The target is a bacterial ribosome-associated protein: MSEAEERPNEGETIQLDKFLKLADLAESGGAAKHLVRSGAIRVNGEVETRRGRKLKHGDVVNVNGEDFVIETTPDTGEADEEAPES

Our starting nanobody, numbered sequentially along its chain, is: QVQLQESGGGLVQSGGSLRLSCAASRNFGSSYKMGWYRQAPGNQRELVASIDNYGFIVYVDSVKGRFTISRDIAENTVYLQMNSLNPEDTAVYYCKGSDLSGDSSDDYWGKGTQVTVSS

Predicted starting complex, target first:
Amino acid sequence: MSEAEERPNEGETIQLDKFLKLADLAESGGAAKHLVRSGAIRVNGEVETRRGRKLKHGDVVNVNGEDFVIETTPDTGEADEEAPES
Amino acid sequence: QVQLQESGGGLVQSGGSLRLSCAASRNFGSSYKMGWYRQAPGNQRELVASIDNYGFIVYVDSVKGRFTISRDIAENTVYLQMNSLNPEDTAVYYCKGSDLSGDSSDDYWGKGTQVTVSS
């Protein structure tokens, strides 16, 4: 098994605290928890105070006035730009 | 130690495209993230796009639909395709890799590549 084959499908979600670490907005789980509980985070325009909030493809997270967009790769079975050779 | 080498920067006219590449000297294993940051003169370094080992991607909203992050896991390389560039995208672009497999994150930064968009 290679790491290239582990992709989220359309139903996959990422928890808000993990997203904050992905975006380098929190250095630890504790920092992420504090940031979320402070009320500084909006998800799709609404304040979110639960660090376990699940985010999906297309969600928009606002952190201190800046918007970030979540994406996942669809489960299509396609590799990056490697086209099949015929 | 991981070395990160960026390439693909340069001068381009507004509306143009560039593709940045960042090659890591070894793979980061099964728990990692890689991403692109930029710093314009007088500003703080800011996230542009990041991707983790599960394939979750984040973009800052200002580049949504114009920039695409992708990766070639076999080559330990991450790319940033930048389309519809405008002068506000002018910055030094840095690659960052984080090895998350240990008890603490091991972070690595590239030296940066200049992107200049003329009007």
């Amino acid at each position: 098994m290679s790491e290239a084959e582990e992709r989220p499908n359309e139903g996959e979600t990422i928890q808000l605290d993990k997203f904050l670490k992905l975006a380098d907005l929190a250095e630890s789980g504790g920092a992420a928890k504090h940031l979320v509980r402070s009320g500084a985070i909006r998800v799709n325009g609404e304040v979110e105070t639960r660090r376990g909030r699940k985010l999906k493809h297309g969600d928009v997270v606002n952190v201190n006035g800046e918007d970030f967009v979540i994406e996942t790769t669809p489960d299509t079975g396609e590799a990056d730009e490697e086209a099949p050779e015929s | 130690q991981v070395q990160l080498q960026e390439s693909g920067g340069g001068l381009v006219q507004s509306g143009g495209s560039l593709r940045l590449s960042c090659a890591a000297s070894r793979n980061f294993g099964s728990s990692y993230k890689m991403g692109w940051y930029r710093q314009a003169p007088g500003n703080q370094r800011e996230l542009v796009a990041s991707i983790d080992n599960y394939g979750f991607i984040v973009y800052v909203d200002s580049v949504k639909g114009r920039f695409t992050i992708s990766r070639d896991i076999a080559e330990n390389t991450v790319y940033l395709q930048m389309n519809s560039l405008n002068p506000e995208d002018t910055a030094v672009y840095y690659c960052k890799g984080s090895d998350l497999s240990g008890d603490s994150s091991d972070d690595y930064w590239g030296k940066g590549t200049q992107v200049t968009v003329s009007s």

All the structures and outcomes here are computed predictions, untested by experiment.

## Round 1: Gly29Val

We begin with Gly29Val in the binder's CDR1, where glycine has no lasting hold on the target. The mutant scores below the parent, our starting design, and is dropped. Valine makes no contact either, while binder Val58 loses touch with target Ala23. Perhaps the loop needs glycine's flexibility.

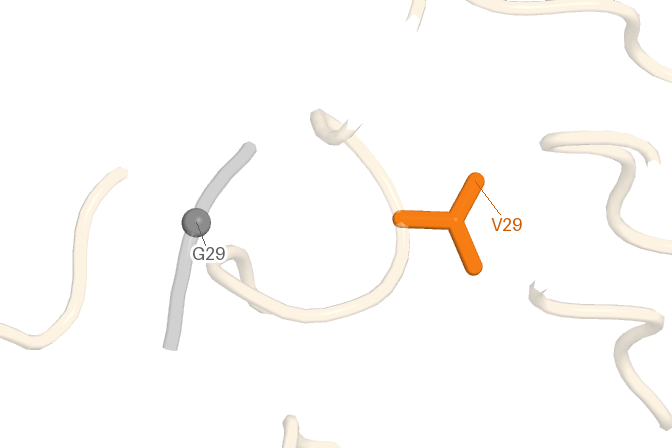
Gly29Val, with the old side chain gray and the new one orange; target residues are blue in these close-ups, but none is near enough here. Dashes in these pictures mark polar contacts in a single prediction; the text follows the consensus of the predictions, so the two can differ.

## Round 2: Tyr54Asp

Tyr54Asp replaces a CDR2 residue that only brushes target Glu6, Arg7 and Pro8. The predicted effect is neutral, so the parent stays. Aspartate forms a salt bridge with target Lys18, but at this probably exposed edge, water may compete too well for the pair to add much.

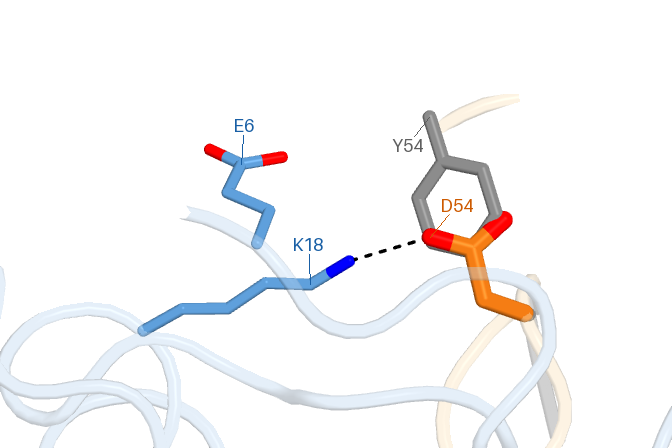
Tyr54Asp with target Glu6 and Lys18.

## Round 3: Tyr54Gln

Tyr54Gln swaps the same loosely engaged ring for an amide. This scores level with the parent, which we keep. Glutamine hydrogen-bonds to target Lys18, so reaching that lysine seems to offer little, with or without a charge.

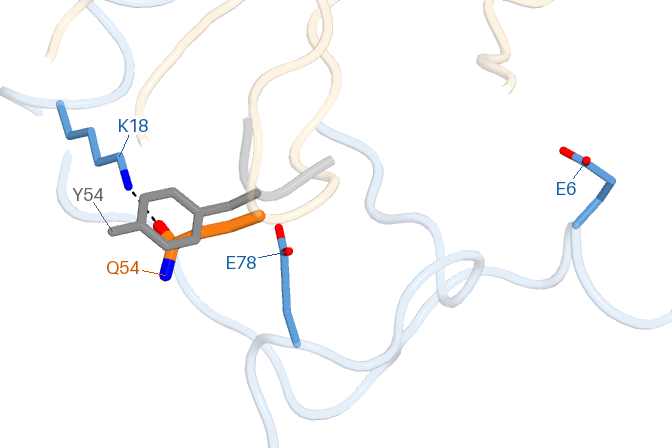
Tyr54Gln with target Glu6, Lys18 and Glu78.

## Round 4: Phe28Leu

In CDR1, Phe28Leu alters a side chain that stays clear of the target. Predicted binding is essentially unchanged, and the parent remains. Leucine also stays clear, and either hydrophobic residue apparently serves.

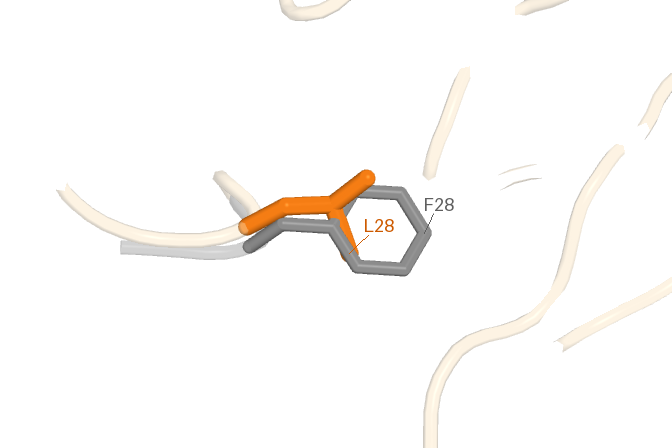
Phe28Leu, with no target residue close enough to draw.

## Round 5: Lys33Tyr

Next is Lys33Tyr in CDR1. The lysine forms a salt bridge with target Asp24, hydrogen-bonds to the backbone of target Lys21 and leans on target Leu22. The mutant is predicted to bind worse, so we keep lysine. Tyrosine retains only the Leu22 contact, the binder moves, and binder Tyr37 loses its hydrogen bond to Asp24. The positive charge likely anchors this polar network.

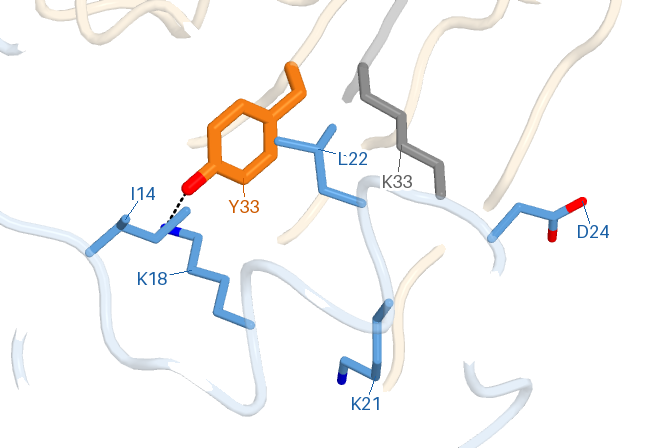
Lys33Tyr with target Ile14, Lys18, Lys21, Leu22 and Asp24.

## Round 6: Gly29Ser/Ile57Thr

Gly29Ser/Ile57Thr pairs the noncontacting CDR1 glycine with a CDR2 isoleucine that lies against target Glu71 and shares a backbone hydrogen bond with it. The predicted effect is negative, and both are discarded. Ser29 reaches nothing, while Thr57 keeps the backbone bond but trades packing for another hydrogen bond to Glu71's backbone. Lost packing or lost glycine flexibility could be responsible.

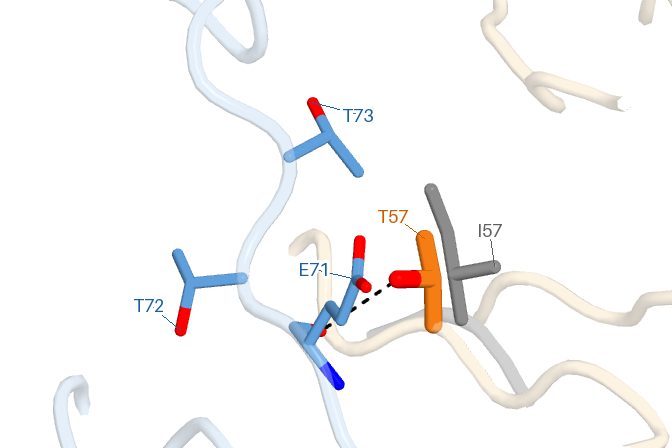
Ile57Thr with target Glu71, Thr72 and Thr73.

## Round 7: Asp52Asn/Ser104Pro

In Asp52Asn/Ser104Pro, the CDR2 aspartate grazes target Ile14 and Leu22, and the CDR3 serine has no regular partner. The pair scores above the parent and takes its place. Contacts are unchanged and offer no explanation. Removing a charge near hydrophobic residues might help, as might stiffening CDR3, but we cannot separate the two.

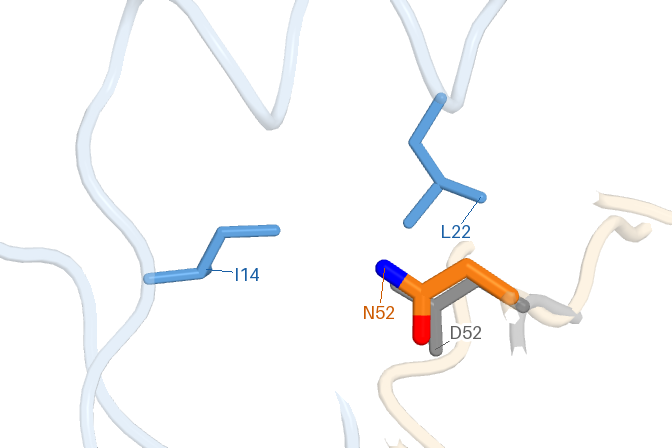
Asp52Asn with target Ile14 and Leu22.

## Round 8: Gly55Glu

Gly55Glu adds a side chain where CDR2 skims target Glu71 and Thr72. It is predicted to bind worse, and glycine stays. The glutamate meets target Asp75 and the binder repositions. Extra bulk and negative charge probably suit this acidic loop poorly.

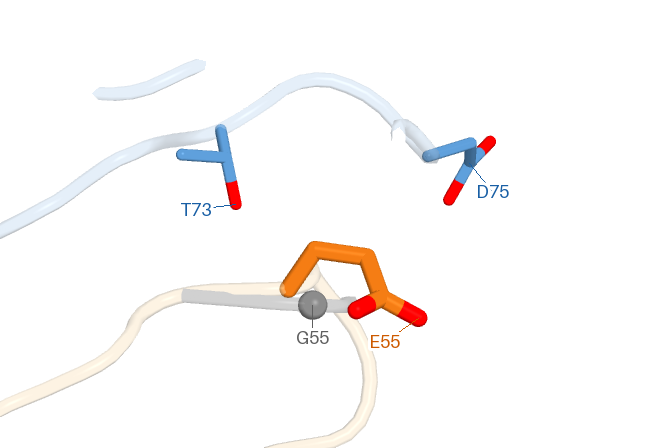
Gly55Glu with target Thr73 and Asp75.

## Round 9: Phe56Arg

Phe56Arg changes a CDR2 ring nestled against target Glu12, Thr13, Ile14 and Thr72. The predicted effect is strongly negative, so the parent stands. The binder can no longer be placed reliably, leaving arginine's contacts unknown. Even with a glutamate nearby, this site appears to want a broad nonpolar face.

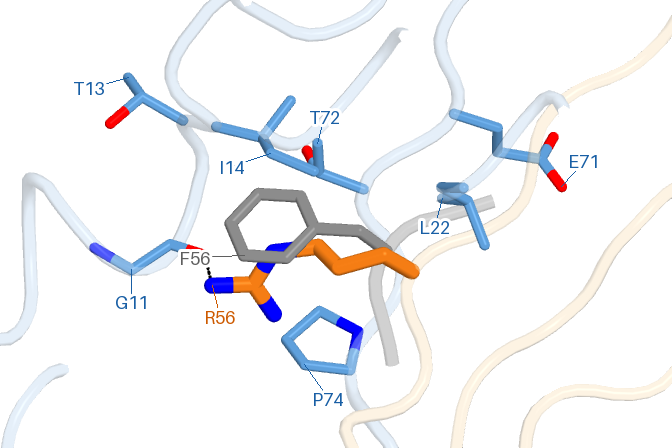
Phe56Arg with target residues including Thr13, Ile14 and Thr72.

## Round 10: Ser50Tyr/Tyr54Asp

Both mutations in Ser50Tyr/Tyr54Asp lie in CDR2. Ser50 touches target Leu22 and hydrogen-bonds to its backbone, while Tyr54 now has no consistent partner. The pair scores far below the parent and is dropped. Tyr50 touches Leu22 without the bond, and Asp54 contacts nothing. The binder shifts, and its Lys33 loses target Lys21 and Asp24. Since Tyr54Asp was neutral in the earlier parent, crowding by Tyr50 is the likelier cause.

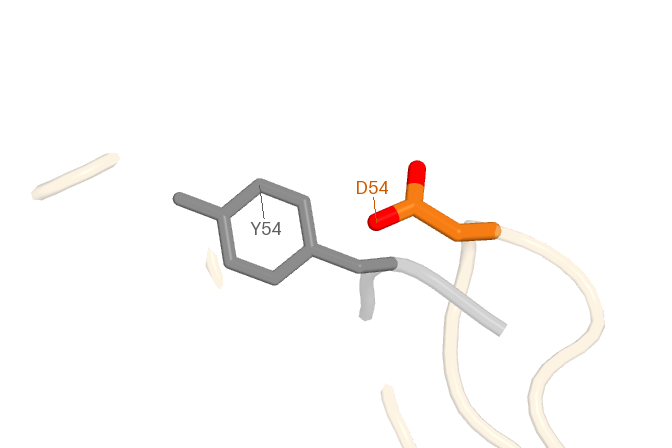
Tyr54Asp, with no target residue near enough to draw.

## Round 11: Asp107Asn

Asp107Asn neutralizes a CDR3 residue that makes no sustained contact. It is predicted to bind better and becomes the parent. Asparagine has no partner either, though binder Ile73 gains contact with target Asp80 and binder Asp61 loses contact with target Val69. Shedding negative charge may ease the approach to this acidic target.

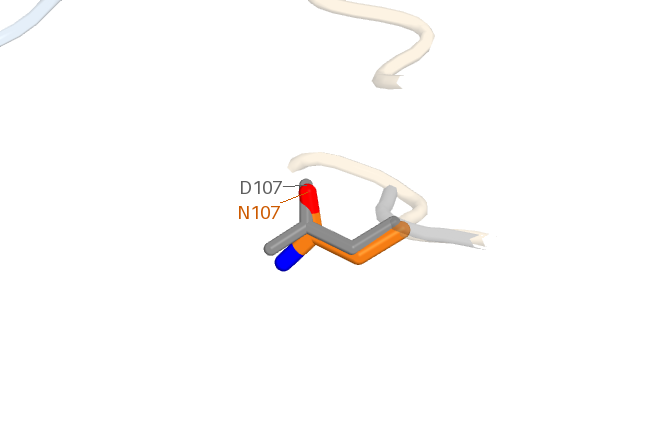
Asp107Asn, with no target residue within drawing range.

## Round 12: Ser50Asp

We return to CDR2 with Ser50Asp, where the serine in this parent only lightly meets target Leu22. The mutant falls far below the parent, so serine is retained. Aspartate sits near target Asp24, and binder residues 54 to 56 lose contacts with target Thr76 and Gly77. Repulsion is the likely problem; alongside round 10, this suggests a site for something small and uncharged.

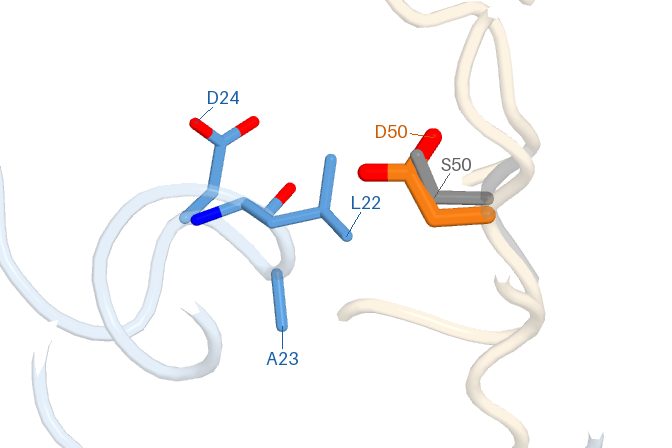
Ser50Asp with target Leu22, Ala23 and Asp24.

## Round 13: Ser105Met

Ser105Met lengthens a CDR3 side chain that has no stable contact. The predicted effect is positive, and we carry it forward. Methionine rests against target Lys21 and Glu27 and forms a backbone hydrogen bond with Glu27, while binder Asp103 gains one to the backbone of target Gly29. The flexible, nonpolar chain probably settles on the hydrocarbon parts of those charged residues, drawing CDR3 into the interface.

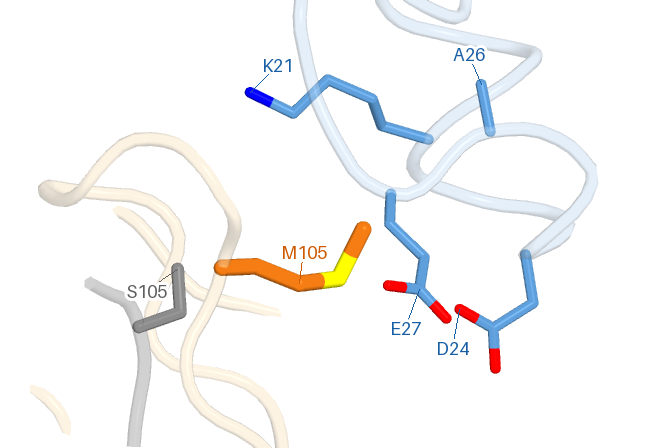
Ser105Met with target Lys21, Asp24, Ala26 and Glu27.

## Round 14: Tyr59Asp/Asp103Gly

Tyr59Asp/Asp103Gly spans two loops. In CDR2, Tyr59 lies against target Glu71 and pairs backbones with target Val69; in CDR3, Asp103 touches target Ser28 and bonds to the backbone of target Gly29. This mutant is predicted to bind worse, and neither mutation is kept. Asp59 preserves the backbone bond but brings negative charge beside Glu71. Gly103 makes no contact, and binder Met105 loses its bond to target Glu27. Either mutation could account for the decline.

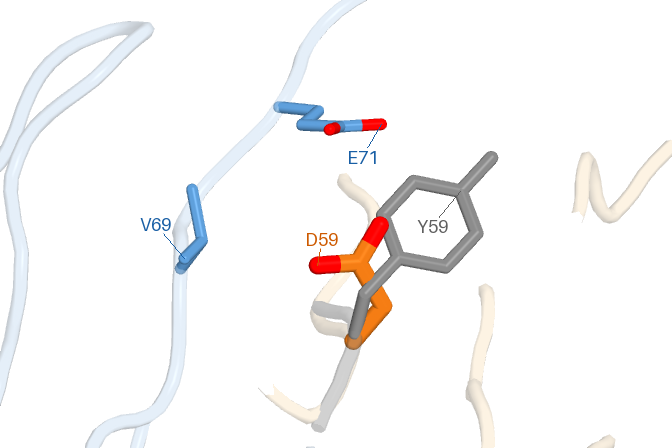
Tyr59Asp with target Val69 and Glu71.

## Round 15: Val58Phe

Val58Phe enlarges a CDR2 residue seated among target Phe19, Leu22, Ala23 and Phe68. It scores far below the parent and is set aside. No dependable arrangement of the complex emerges. The pocket is hydrophobic, but presumably too tight for a ring.

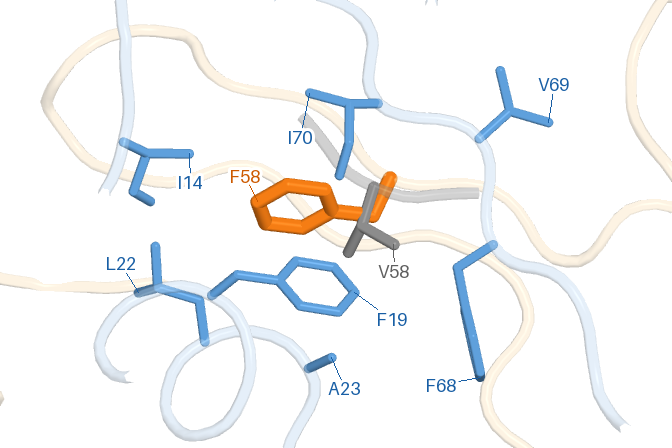
Val58Phe with target residues including Phe19, Leu22, Ala23 and Phe68.

## Round 16: Ile57Phe

Ile57Phe changes the CDR2 residue that contacts target Glu71 through both backbone and side chain. The mutant is predicted to bind much worse, so isoleucine stays. The ring keeps those contacts and adds target Thr72 and Thr73, but the binder is displaced: its Ser50 lets go of target Leu22, and its Tyr54 loses a backbone bond to target Gly77. Accommodating the ring seems to cost more than it brings.

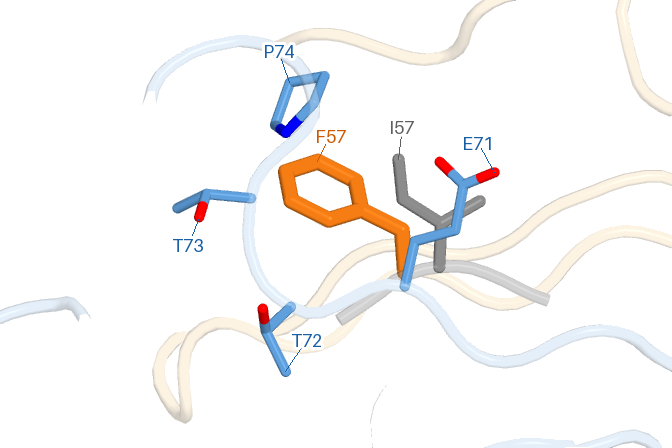
Ile57Phe with target Glu71, Thr72, Thr73 and Pro74.

## What the predictions favor

The best design comes from round 13 and carries Asp52Asn/Ser104Pro/Ser105Met/Asp107Asn. It scores far above the start, and its interface is modelled with confidence.

Its sequence is: QVQLQESGGGLVQSGGSLRLSCAASRNFGSSYKMGWYRQAPGNQRELVASINNYGFIVYVDSVKGRFTISRDIAENTVYLQMNSLNPEDTAVYYCKGSDLSGDPMDNYWGKGTQVTVSS

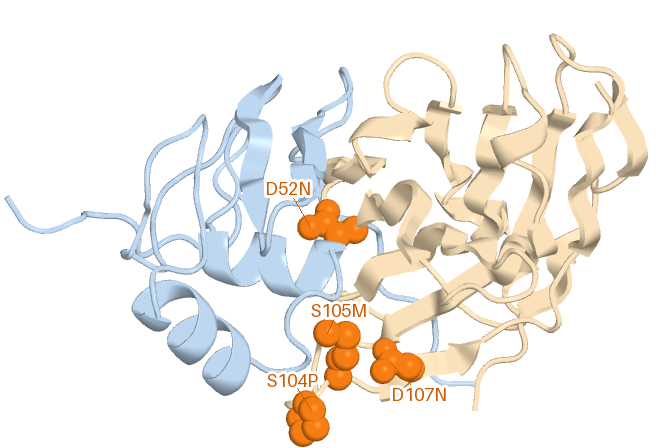
The final complex, with the target pale blue, the binder pale orange and the mutated side chains as orange spheres.

The predictions favor a binder whose residues 57, 59 and 61 pair backbones with the target strand at Glu71, Val69 and Asp67. Along that stretch, the binder needs a nonpolar ring at 56, a medium aliphatic side chain at 57, and compact Val58 in the pocket between target Phe19, Leu22, Ala23 and Phe68.

Target Asp24 calls for positive and polar partners, supplied by binder Lys33, Lys96 and Tyr37, with small, neutral Ser50 nearby. In CDR3, a long nonpolar residue at 105 extends the interface to target Lys21 and Glu27, assisted by binder Asp103, and a neutral residue is preferred at 107.

Binder positions 28 and 54 tolerate the substitutions tried, while 29 and 55 are best left as glycine. Above all, the predictions argue against extra bulk at 50, 57 and 58, against trading the ring at 56 for a charge, and against new acidic side chains facing the target's own.